Substitutions in a minibinder against a ribosomal-protein-alanine N-acetyltransferase

The target is a ribosomal-protein-alanine N-acetyltransferase from Lactobacillaceae. Its site spans a helix bearing R69, A70, S73 and E74, the adjoining R77, a strand surface around W99 and H106, and loops carrying F16, R103 and Y170 to I172. The binder has 63 residues and three helices. All structures and outcomes here come from prediction, and none is measured.

Target sequence: MMRDMHPMLRKFKSWFGRTAPASVLQFSTQPVTLQGITYQLKKAAEPDVPEMLAVERRIYAGRQPWDARAFHSELRRYDKALYLNAYQNGHLVAYIGTWFTPREAHVTNLAVDPDWQQRGLGRFLLETMIERARAAGTPRVTLEVRVDNMPAIALYHSVGFRDGAIKPNYYIADQMDARNMILDLPAEKESD

Starting binder, the initial lead: EVNFDKYKDPSDLRHFILNGLYQGASDEFRERAKEHLRRRIAEATDGDDKDLFEMTLEEVEEI

The variant K6→I/Y7→L/Q23→Y/M55→F is strongly disfavored by the calculation. In the starting binder, loop residue K6 hydrogen-bonds to the backbone of target P168, Y7 and Q23 graze the target, and M55 in helix 3 lies against target K80 and W99. The variant has no reliable pose, so the cause cannot be traced.

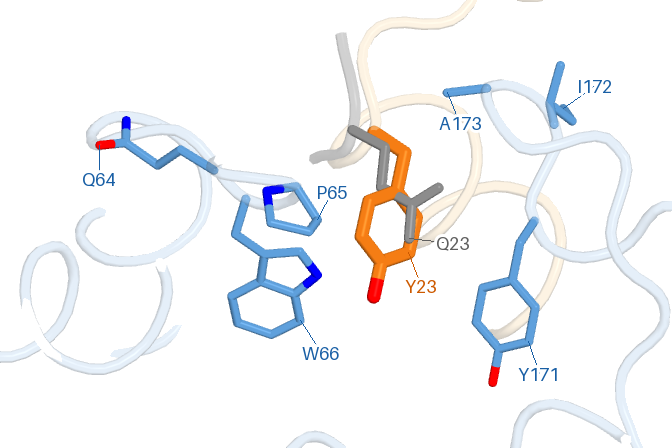
Binder Q23→Y near target W66, Y171 and I172, with the old side chain gray, the new one orange and target residues blue. In every panel, a dashed line is a polar contact in that particular model; the text counts only contacts that most of the models share.

V2→Y/Y7→M/G20→T/I63→D ranks lower. T20 in helix 1 reaches target I172, and the terminal D63 hydrogen-bonds to target S73, while loop positions 2 and 7 make no lasting contact. Binder R14 and M55 both leave target W99, which may outweigh the gains.

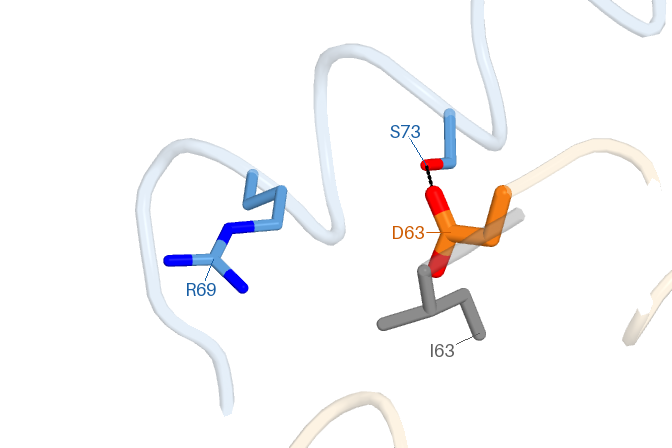
Binder I63→D beside target R69 and S73.

G20→Q/F29→L/E59→Y/I63→L is predicted to be tolerated, without gain. Q20 hydrogen-bonds to the backbone of target Y170, and Y59 in helix 3 trades a salt bridge with target R77 for packing and hydrogen bonds around E74. L29 in helix 2 loses the phenylalanine's contact with target I172, and position 63 stays marginal. Gains and losses may cancel.

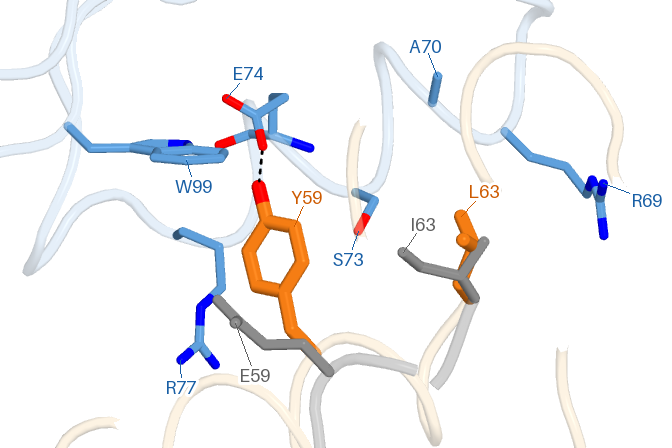
Binder E59→Y/I63→L with target S73, E74 and R77.

D48→V leaves the ranking essentially unchanged. This helix 3 residue gives up target S14 and F16 and rests against R103 instead, suggesting that the aspartate's hydrogen bond to S14 is dispensable.

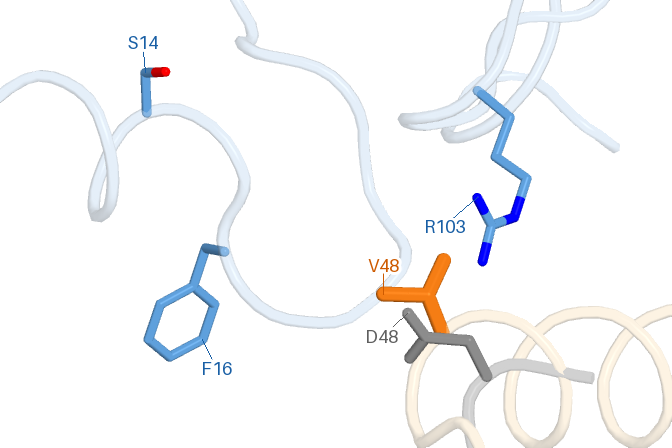
Binder D48→V with target S14, F16 and R103.

With I63→Y, the modelled interface improves. The terminal isoleucine only brushes the target helix, whereas tyrosine lies against its R69, A70 and S73. A broad ring probably covers this surface better than a short branched chain. This variant becomes the current lead.

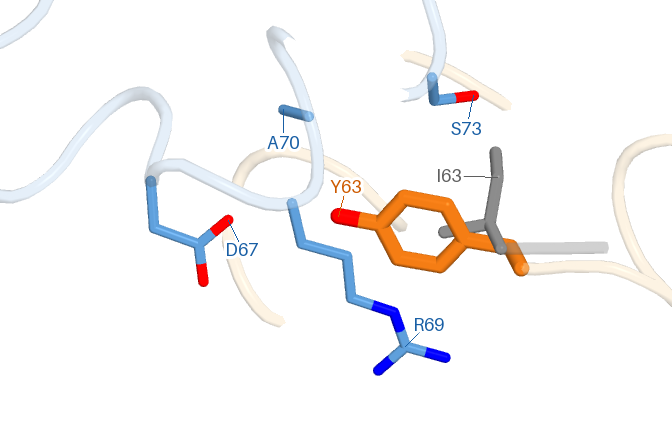
Binder I63→Y with target R69, A70 and S73.

R14→Y is predicted to be severely damaging. Both side chains, in helix 1, contact target W99, and removing the positive charge near target R77 might have been expected to help. However, binder K6 loses its bond to target P168 and binder D49 its salt bridge to target R103, so the rigid ring may disturb how the binder sits.

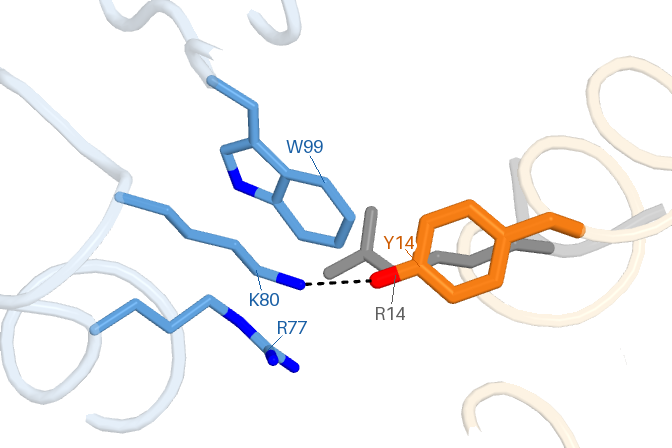
Binder R14→Y with target R77, K80 and W99.

M55→L makes little difference to the calculation and is not retained. Leucine keeps the contact with target K80 but loses W99, so that contact of the longer methionine appears nonessential.

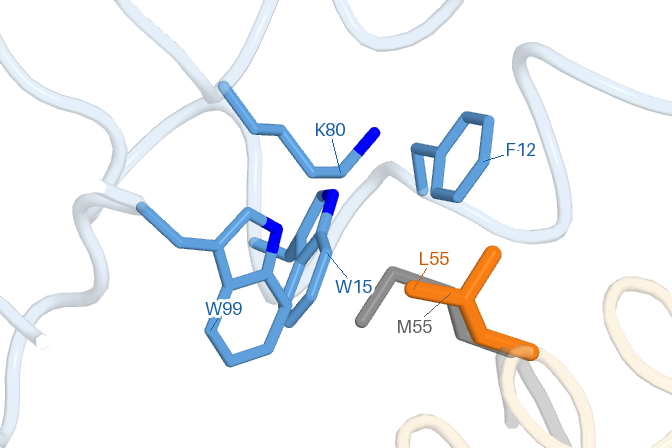
Binder M55→L with target K80 and W99.

The calculation favors S11→L/E59→P. In helix 1, leucine lies against target R103 and E104, where serine scarcely reached E104. Proline keeps contact with target R77, and binder E62 takes over the salt bridge. Covering the aliphatic parts of charged side chains may explain the gain, although neither substitution is isolated. Both enter the current lead.

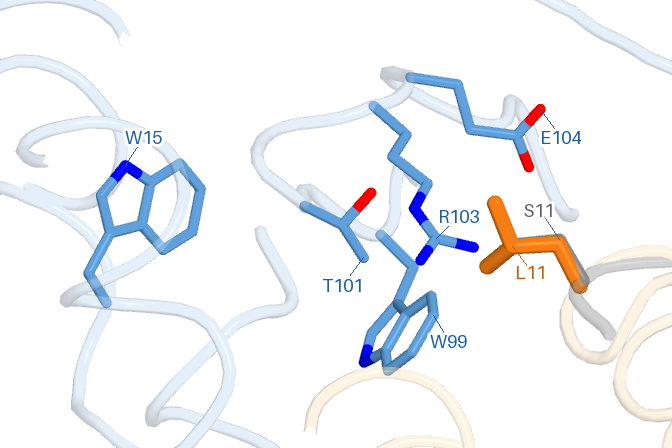
Binder S11→L with target R103 and E104.

The reversion Y63→I is predicted to weaken binding. In the current lead, the tyrosine covers target R69, A70 and S73 and hydrogen-bonds to D67 and the A70 backbone. Isoleucine retains only R69, supporting the value of a ring with a polar tip.

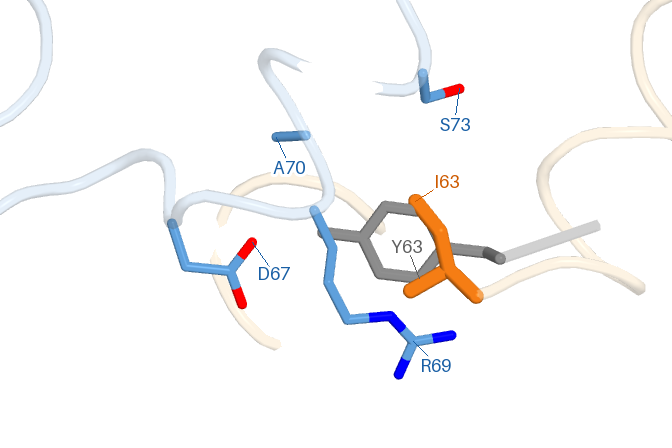
Binder Y63→I with target D67, R69, A70 and S73.

Y7→L/R14→Q/Y22→H/L52→Y ranks level with the current lead, which stands. L7 is clear of the target, and Q14 preserves contact with target W99. H22 in helix 1 loses target S73 but keeps W66, A70 and a hydrogen bond to E74. Y52 in helix 3 shifts from target F16 and W99 toward W15, T101 and R103, perhaps exchanging one adequate surface for another.

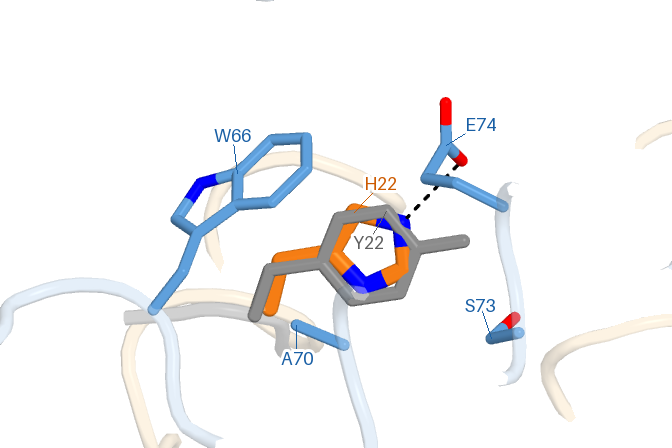
Binder Y22→H with target W66, A70, S73 and E74.

The modelled interface deteriorates with R14→I/P59→A/E62→Y/Y63→F. I14 still meets target W99, but A59 and Y62 in helix 3 largely release target R77, and F63 lacks the hydroxyl for hydrogen bonding. The pose shifts, and binder L52 and M55 leave target F16. Any of these losses could contribute.

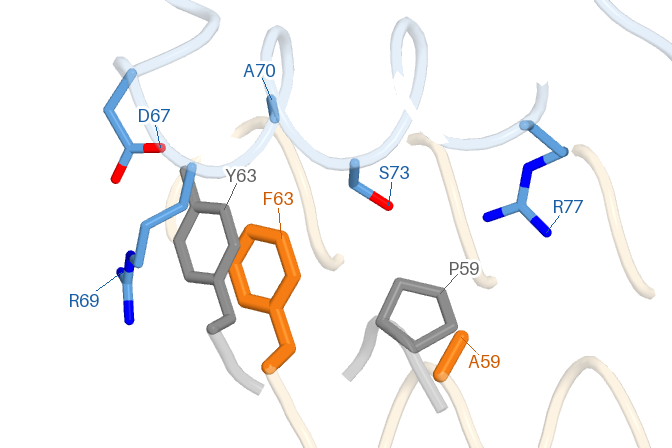
Binder Y63→F/P59→A with target R69, A70 and R77.

Y22→H/D48→E is disfavored by the calculation. The longer E48 forms a salt bridge with target R103, but H22 here makes neither of the tyrosine's hydrogen bonds to target S73 and E74. Binder L52 also leaves target W99, and the new charge pair seems insufficient compensation.

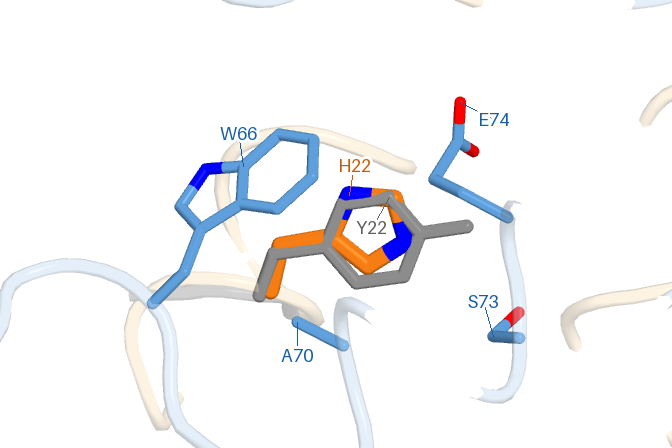
Binder Y22→H beside target W66, A70, S73 and E74.

R14→I/D49→E ranks below the current lead. I14 keeps target W99, while E49 in helix 3 loses the salt bridge to target R103 despite retaining its charge. Binder H15 also loses its hydrogen bond to target H106. Either the branched residue at 14 or a misplaced carboxylate could be responsible.

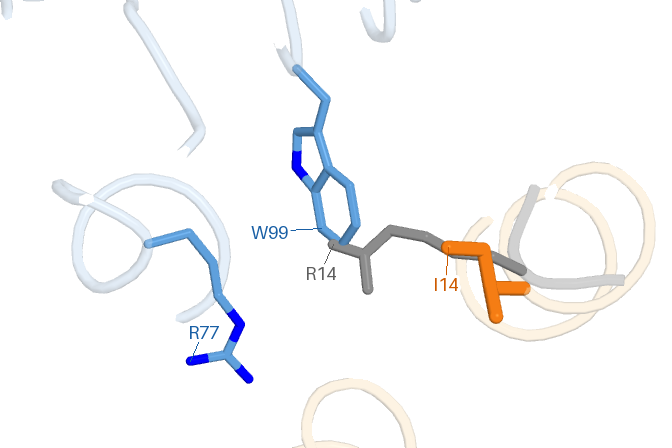
Binder R14→I with target R77 and W99.

L11→T/Y22→L is predicted to be damaging. The smaller T11 hardly reaches target R103 and E104. L22 fits against target W66, A70, E74 and W99, but its side chain cannot hydrogen-bond to S73 or E74. Lost coverage and lost polarity are both plausible causes.

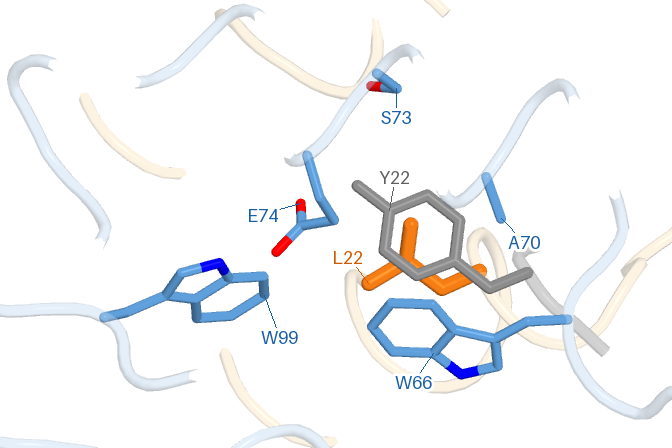
Binder Y22→L with target W66, E74 and W99.

L18→V/Y22→H/Q23→E/D48→E is predicted to strengthen binding. H22 hydrogen-bonds to target E74, and binder E48 and D46 both pair with target R103. In helix 1, V18 remains marginal beside target E74, while E23 approaches target R146, possibly with some electrostatic benefit. Because Y22→H/D48→E alone ranks lower, the difference lies with V18, E23 or both, though their faint contacts hardly explain it. All four pass into the current lead.

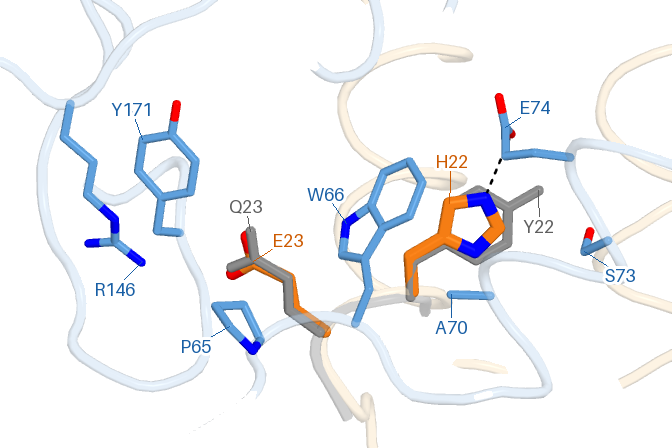
Binder Y22→H/Q23→E with target W66, E74 and R146.

With L52→M, the design ranks lower. Both residues contact target F16 and W99, so the local contacts offer no explanation. Elsewhere, binder F16 loses a backbone hydrogen bond to target Y170, and binder D9 replaces D46 in pairing with target R103.

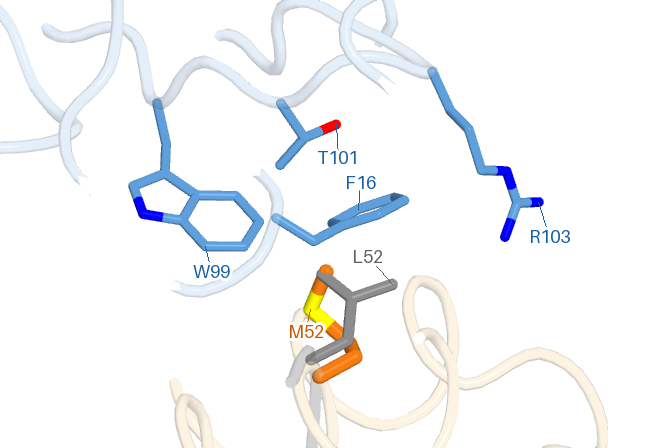
Binder L52→M with target F16 and W99.

Y7→D/H15→E/A25→V/M55→G is heavily disfavored and yields no dependable pose. Loop positions 7 and 25 are peripheral, but H15 in helix 1 had hydrogen-bonded to target E104, H106 and Y170. Glutamate there would plausibly be repelled by E104, while glycine at 55 removes packing on target F16, K80 and W99 and may destabilize helix 3.

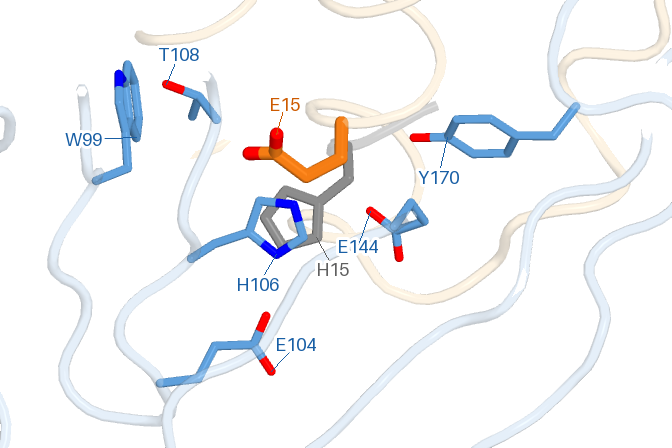
Binder H15→E with target E104, H106, E144 and Y170.

For L11→S/Y63→H, the modelled interface deteriorates. Serine withdraws from target R103 and E104, and histidine fails to hold the tyrosine's contacts with target R69 and A70. Both positions appear to need reach, although their effects are not separated.

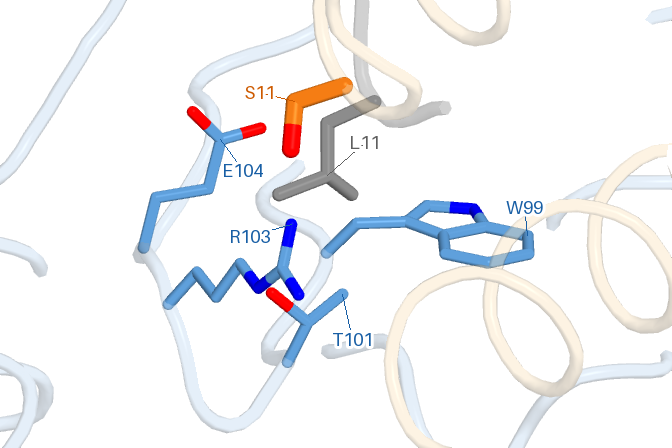
Binder L11→S with target R103 and E104.

The best design overall carries S11→L/L18→V/Y22→H/Q23→E/D48→E/E59→P/I63→Y. It ranks far above the starting binder, and its interface is predicted with confidence.

Final binder: EVNFDKYKDPLDLRHFIVNGLHEGASDEFRERAKEHLRRRIAEATDGEDKDLFEMTLEPVEEY

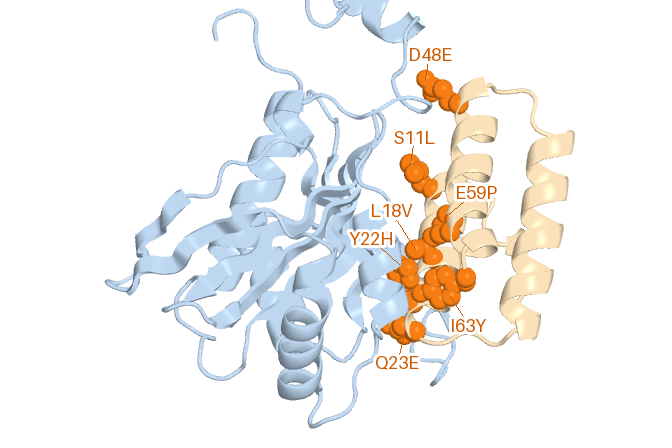
The final complex, with the target pale blue, the binder pale orange and the side chains that differ from the start as orange spheres.

The predictions favor a binder whose first helix rests on the target's strands and Y170 loop, with H15 hydrogen-bonding to target E104 and H106, and binder F16 and N19 against target Y170. Single substitutions give the clearest preferences: tyrosine over isoleucine at 63 against the target helix, leucine over methionine at 52 against target F16 and W99, and arginine over tyrosine at 14. Combined substitutions suggest leucine at 11, a hydrogen-bonding ring at 22 facing target E74, and acidic residues at 46, 48 and 49 for target R103 and at 58 and 62 for target R77.

The calculation accepts valine at 48 and leucine at 55 in the backgrounds tested. It argues against tyrosine at 14 and, less certainly, against isoleucine there, small polar residues at 11, a purely aliphatic residue at 22, and an acid at 15 together with glycine at 55.